# A nanobody against a cyanobacterial single-stranded DNA-binding protein

A tyrosine on a β-strand sits at the center of this site, with a short loop on one side and a helix bearing acidic side chains nearby. The target is the single-stranded DNA-binding protein of Synechococcaceae cyanobacterium SM2_3_2, and the binder is a 123-residue nanobody.

Target sequence: MNQVILIGHLTANPESRYFASGANVTHFRIAVDRPKPRENQPQTDFFHCQAWGKLGDIISEFTRMGHQVAVQGSIHIESYDYEGQLRWKTYVKAENVRFLTSKAEATRLTEVREATAV

Starting nanobody: QVQLQESGGGLVQAGGSLRLTCALSERDLSNYLVGWFRQPPGKEREFVASLFWRSGNTHYTDSVKGRFTISRDNAENTLYLQMNSLKTEDTAVYYCAAKRFNGGSDSSGRFYWGQGTQVTVSS

Structure prediction before any mutation:
């Protein structure tokens, strides 16, 4: 069994790649705050995520930096050669995503920008 | 089935600019992802840039970032690719592409293609 569930905020706008074959992938990174971090430890974990196909398109269309999402998927570890050295990358392959910042809320928060009177 | 017609290709010197145009036959493009691919001589067709019609969200391949701009005209159902600072490696047949994106439905993910327009960048 390989399953992970994360709730966090996008650290940047998603990045998508499209292939002539019809395949596509969307890369996004989410920040997940640690619940009780100690002063000498990291406060936030960053997870690199991939979503393929329709899910990738949905994420690319409807999410932006700062949006909150719930991601359900699996952890993938891939090895590759770099200049004769074995290297590793780890990512979450998204299987489901829930948008926790509604379209209306995202629009309202962006448009409700206090003139510097506050 | 959406139909696509490219225009605006041609011969241009390195460092020059060119603007490609794609007319799309679909009346409502709000559920479409549209974009440009190119096929360099002797190579496979490769992604250049994309735009989600409703949101305006864009994506670019690394080699064209800062030089190419994808845009649309909602009223004319027209997609553009502004190509600046052209290099000889940008020489290719450029294809307009579109796929239907449905938030609540599965889609094939297959692109509909135009016939292509030749761009040749001379040194």
């Amino acid at each position: 069994m390989n399953q992970v569930i994360l709730i966090g905020h996008l650290t940047a706008n998603p990045e998508s790649r499209y292939f002539a074959s019809g395949a596509n992938v969307t890369h996004f990174r989410i920040a997940v705050d640690r619940p009780k971090p100690r002063e000498n430890q990291p406060q936030t974990d960053f997870f690199h995520c991939q979503a393929w196909g329709k899910l990738g398109d949905i994420i690319s269309e409807f999410t932006r930096m700062g949006h909150q999402v719930a991601v359900q998927g699996s952890i993938h570890i891939e090895s590759y050669d770099y200049e004769g050295q074995l290297r590793w990358k780890t990512y979450v392959k998204a299987e489901n995503v829930r948008f926790l910042t509604s379209k209306a809320e995202a629009t309202r928060l962006t448009e409700v920008r206090e003139a510097t009177a506050v | 089935q959406v139909q696509l017609q490219e225009s605006g290709g041609g011969l241009v010197q390195a460092g020059g600019s060119l603007r490609l145009t794609c007319a799309l036959s679909e009346r409502d493009l709000s559920n479409y992802l549209v974009g440009w691919f190119r096929q360099p001589p002797g190579k496979e067709r490769e992604f250049v840039a994309s735009l989600f019609w409703r949101s305006g969200n864009t994506h670019y391949t690394d080699s064209v970032k800062g030089r190419f701009t994808i845009s649309r005209d909602n009223a004319e159902n027209t997609l553009y690719l502004q190509m600046n600072s052209l290099k000889t490696e940008d020489t290719a047949v450029y294809y307009c592409a579109a796929k239907r994106f449905n938030g609540g439905s599965d889609s094939s993910g297959r692109f509909y293609w135009g016939q292509g327009t030749q761009v040749t960048v001379s040194s």

Nothing here is measured: the structures are predicted, and every effect on binding is a computational judgment of the modelled interface. Numbering is sequential along each chain and follows no antibody scheme.

At the start, the tyrosine, target Y18, is surrounded by binder L33, F37, F47, S50, K99 and F111. CDR2 and CDR3 reach the target helix at D57, S60 and E61. Each variant makes one substitution in the parent sequence, meaning the best design so far, and is compared with it.

## The acidic helix and its neighboring loop

F52S, in CDR2, is predicted to improve binding. The phenylalanine lies against target D57, S60 and E61, whereas serine hydrogen-bonds to E61, so a small polar group plausibly suits this charged surface better than a ring. Other contacts move too: binder F47 meets target R17 and binder H59 bonds to target S60, while binder K99 loses its links to target N24 and D57. S52 joins the parent sequence.

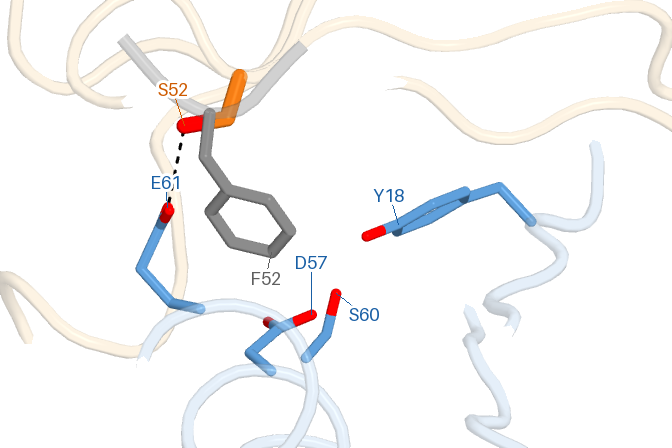
F52S beside target Y18, D57, S60 and E61, with the old side chain gray, the new one orange and target residues blue. These views use one predicted model apiece and draw its polar contacts as dashes; the discussion ignores those that don't recur across predictions.

K99R, in CDR3, is predicted to destabilize the complex greatly. The lysine rests on target Y18 and hydrogen-bonds to the backbone of target G22. With arginine, the nanobody cannot be placed reliably, leaving no new contacts to explain the result. The parent sequence keeps lysine.

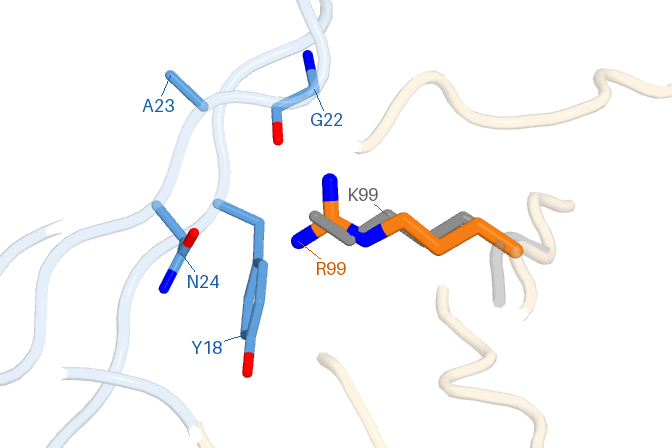
K99R laid onto the parent's pose, with target Y18, G22, A23 and N24.

With N102P, also in CDR3, predicted affinity is higher. Asparagine hydrogen-bonds to target D57 through both its side chain and its backbone, while proline simply rests against it. Bonds from binder N57 and H59 to target S60 also disappear. The contacts do not account for the gain, but proline's ring may hold the loop in a useful shape. P102 is carried forward.

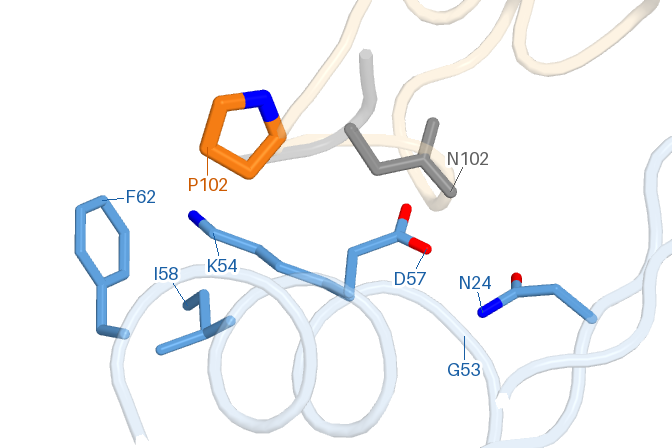
N102P with target N24, G53, K54, D57, I58 and F62.

Further along CDR3, G109A is predicted to be harmless but no help. Either residue only grazes target G22, so the added methyl appears to have little to engage. Binder P102 loses its contact with target D57 at no evident cost, and the parent sequence is unchanged.

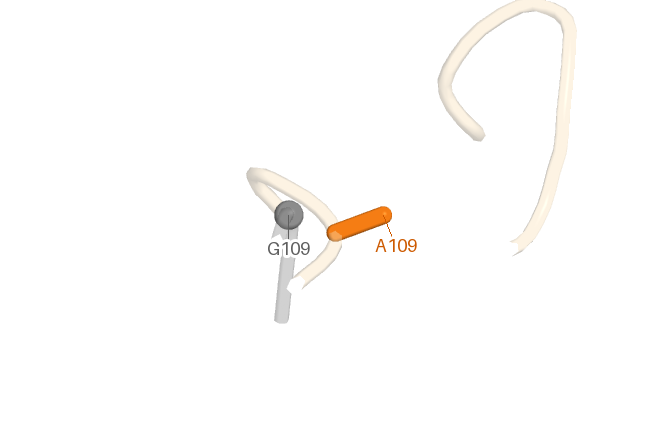
G109A, with no target residue close enough to be drawn.

## The strand edge and the CDR3 loop

H59Q, in CDR2, is computed to be highly unfavorable. Histidine lies along target E15 and S16 and hydrogen-bonds to the S16 backbone, whereas the glutamine variant has no dependable binding pose. Glutamine can also form hydrogen bonds, which suggests that the flat ring and its fixed geometry matter. H59 stays.

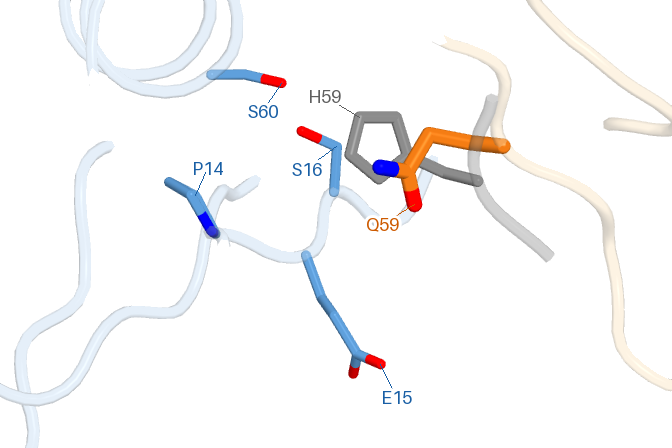
H59Q next to target P14, E15, S16 and S60.

P102S is predicted to impair binding severely. Proline sits against target D57, but serine leaves the arrangement of the complex uncertain. Lost loop restraint may contribute, although the flexible asparagine did support a pose here, perhaps through its bonds to D57. Proline is retained.

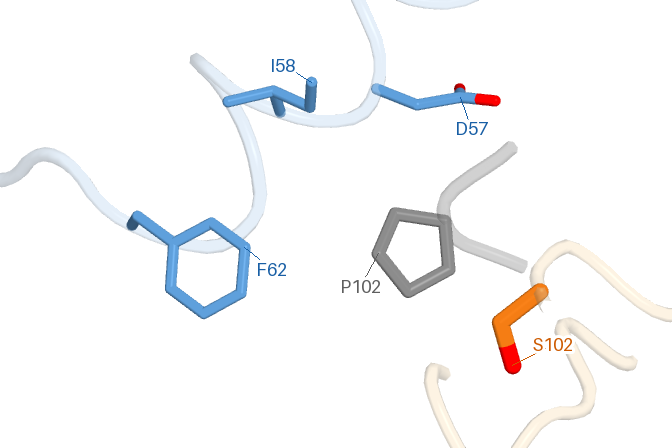
P102S laid onto the parent's pose, near target D57, I58 and F62.

G104Y leaves predicted affinity about the same. This CDR3 glycine has no consistent partner, and tyrosine merely brushes target K54, so the large ring seems to find little surface to cover. The substitution is not kept.

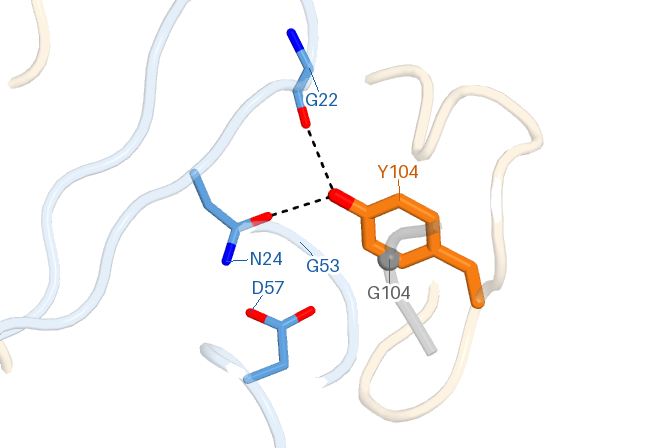
G104Y with target G22, N24, G53 and D57.

## The tyrosine pocket and the interface rim

In CDR1, L33M is computed to be neutral. Methionine lies against target Y18 just as leucine does, and binder P102 picks up a contact with target I58. Either hydrophobic side chain appears able to line this wall of the pocket, and the parent sequence keeps leucine.

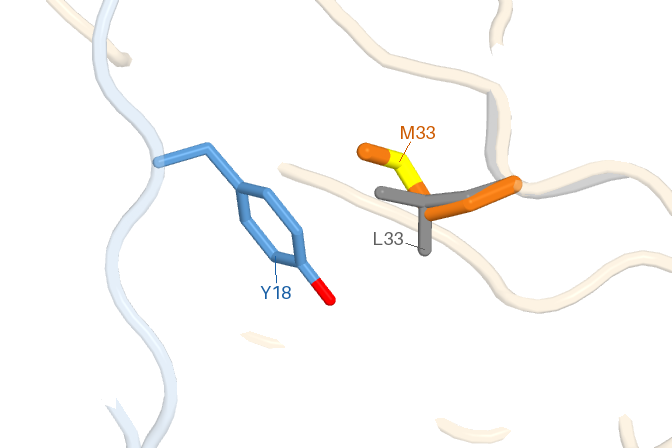
L33M beside target Y18.

S108V, in CDR3, is predicted to make little difference to binding. Serine has no lasting contact with the target, while valine reaches target G53. That extra patch of contact seems too peripheral to matter, and S108 remains.

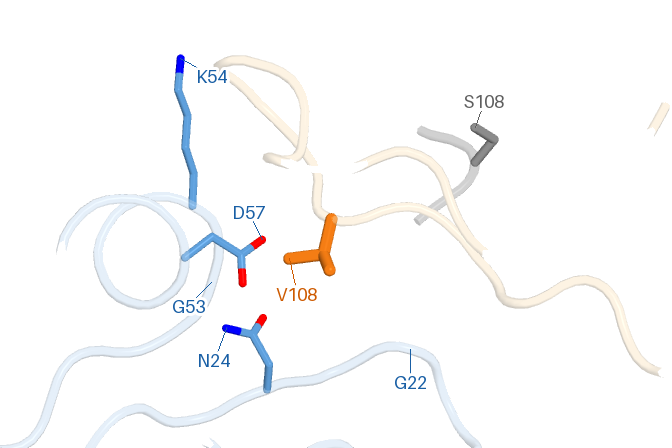
S108V with target G22, N24, G53, K54 and D57, the parent laid onto the variant's pose.

R110G is predicted neither to stabilize nor to destabilize the complex. This CDR3 arginine only skims target S21, and glycine is similarly marginal at S21 and G22. The long, charged side chain apparently contributes little, but the parent sequence stays as it is.

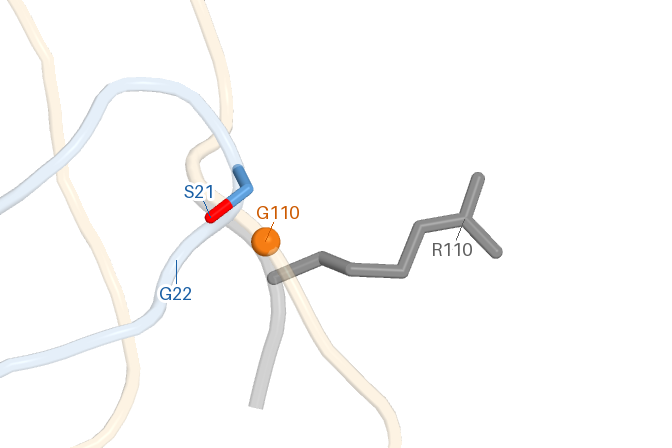
R110G near target S21 and G22.

With S50N, in CDR2, predicted affinity is lower. Both residues touch target Y18, but their neighbors rearrange. Binder H59 gives up target E15 and the S16 backbone for a bond to S60, binder F47 leaves target R17, and binder P102 gains target I58. The larger amide may crowd the pocket and loosen the hold on the strand, so serine is kept.

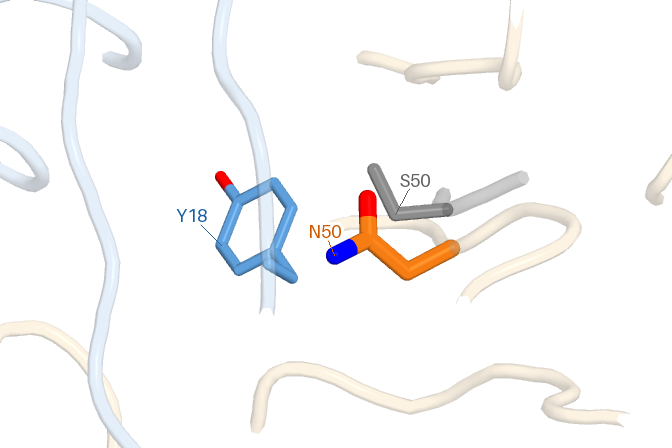
S50N beside target Y18.

S105G, in CDR3, has essentially no predicted effect on binding. Serine makes only glancing contact with target K54 and glycine makes no steady contact, so there is probably little to lose. The variant is set aside.

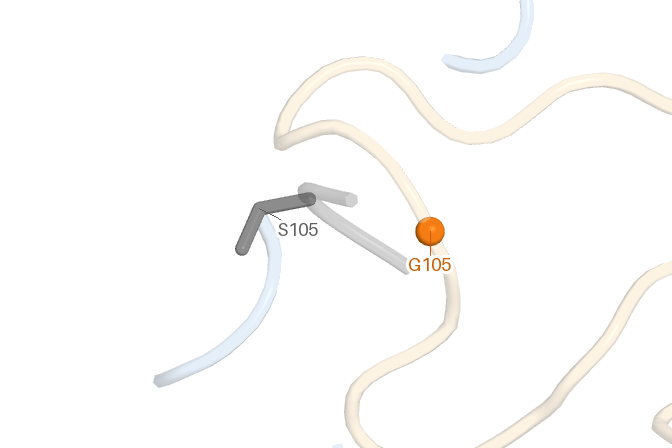
S105G, with the parent laid onto the variant's pose and no target residue near enough to be drawn.

## CDR3 between the tyrosine and the helix

P102T is predicted to be very harmful. Proline's contact with target D57 gives way to a complex that cannot be modelled with confidence. As with serine, a small hydroxyl side chain seems to replace neither proline's constraint nor asparagine's bonding. P102 remains.

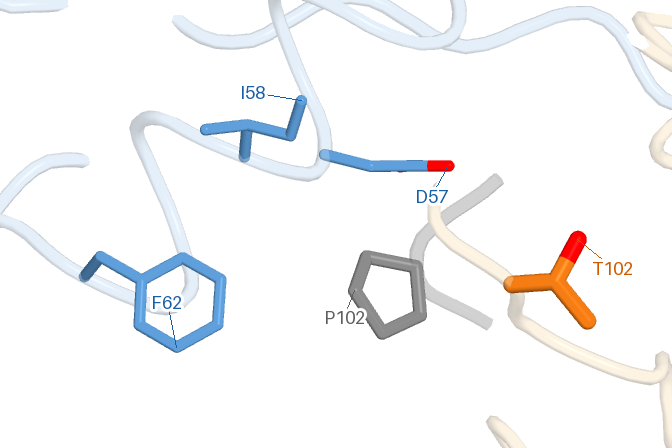
P102T laid onto the parent's pose, with target D57, I58 and F62.

K99R, now made in the parent sequence carrying P102, is predicted to stabilize the complex. Here lysine only hydrogen-bonds to the backbone of target G22. Arginine lies against target Y18 and forms a salt bridge with target D57, a double role that suits its flat, charged tip, while binder F111 loses touch with target G22. The same substitution was strongly unfavorable earlier, and the two parents differ only by N102P, so proline may shape CDR3 in a way that accommodates arginine. R99 is carried forward.

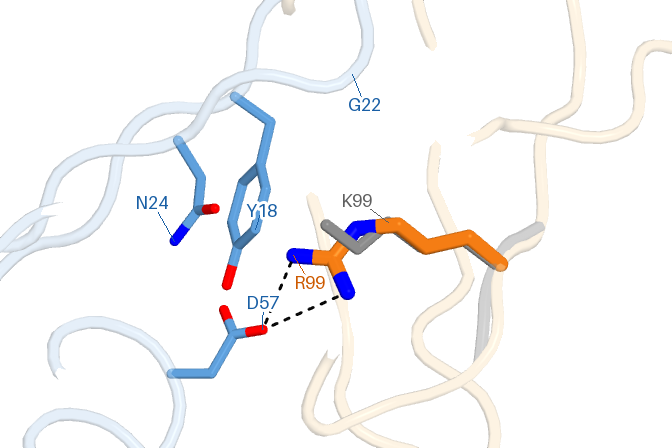
K99R among target Y18, G22, N24 and D57.

P102I is computed to be strongly unfavorable. In this parent, proline touches target I58, whereas isoleucine meets target F62 and the nanobody shifts. Binder H59 and F101 gain contacts with target Y18 and I58, respectively, but binder F37 comes away from target Y18, F19 and A20. Hydrophobic bulk thus seems no substitute for proline's shape, and the substitution is dropped.

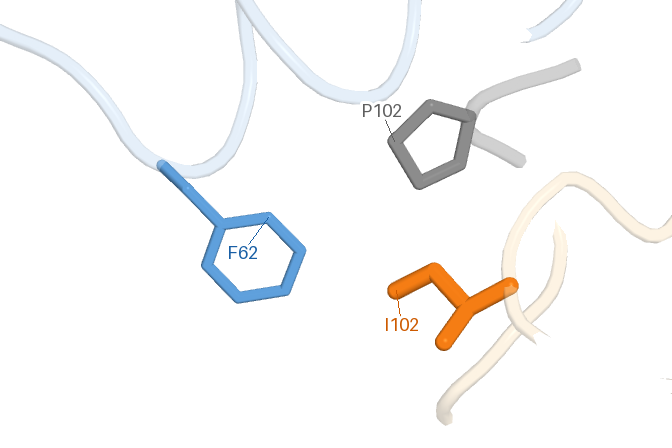
P102I beside target F62, with the parent laid onto the variant's pose.

## The whole interface

The best design combines F52S, K99R and N102P. Its predicted binding is far better than that of the starting nanobody, and its interface is modelled with confidence.

Final nanobody: QVQLQESGGGLVQAGGSLRLTCALSERDLSNYLVGWFRQPPGKEREFVASLSWRSGNTHYTDSVKGRFTISRDNAENTLYLQMNSLKTEDTAVYYCAARRFPGGSDSSGRFYWGQGTQVTVSS

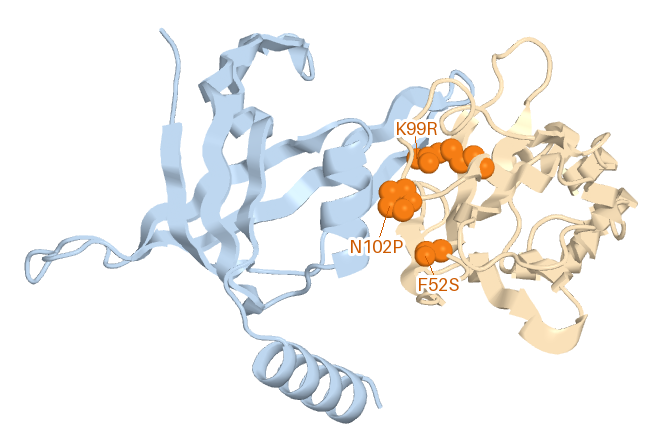
The final complex, with the target pale blue, the binder pale orange and the side chains changed by F52S, K99R and N102P as orange spheres.

The predictions favor a largely hydrophobic pocket around target Y18, built from binder L33, F37, F47 and F111, with framework R45 and W113 covering target A20. Methionine is tolerated at binder position 33, while position 50 does better with serine than with the larger asparagine. Along the strand, the models favor histidine at binder position 59, bonded to the backbone of target S16.

At the acidic helix, they favor polar partners. Binder S52, S55 and N57 hydrogen-bond to target E61, and binder R99 links target D57 with Y18, provided proline occupies position 102. The choices to avoid, as computed, are phenylalanine at 52, glutamine at 59, R99 paired with N102, and serine, threonine or isoleucine at 102. The substitutions at binder positions 104, 105 and 108 to 110 barely move predicted affinity, which suggests that this stretch of CDR3 carries little of the interface.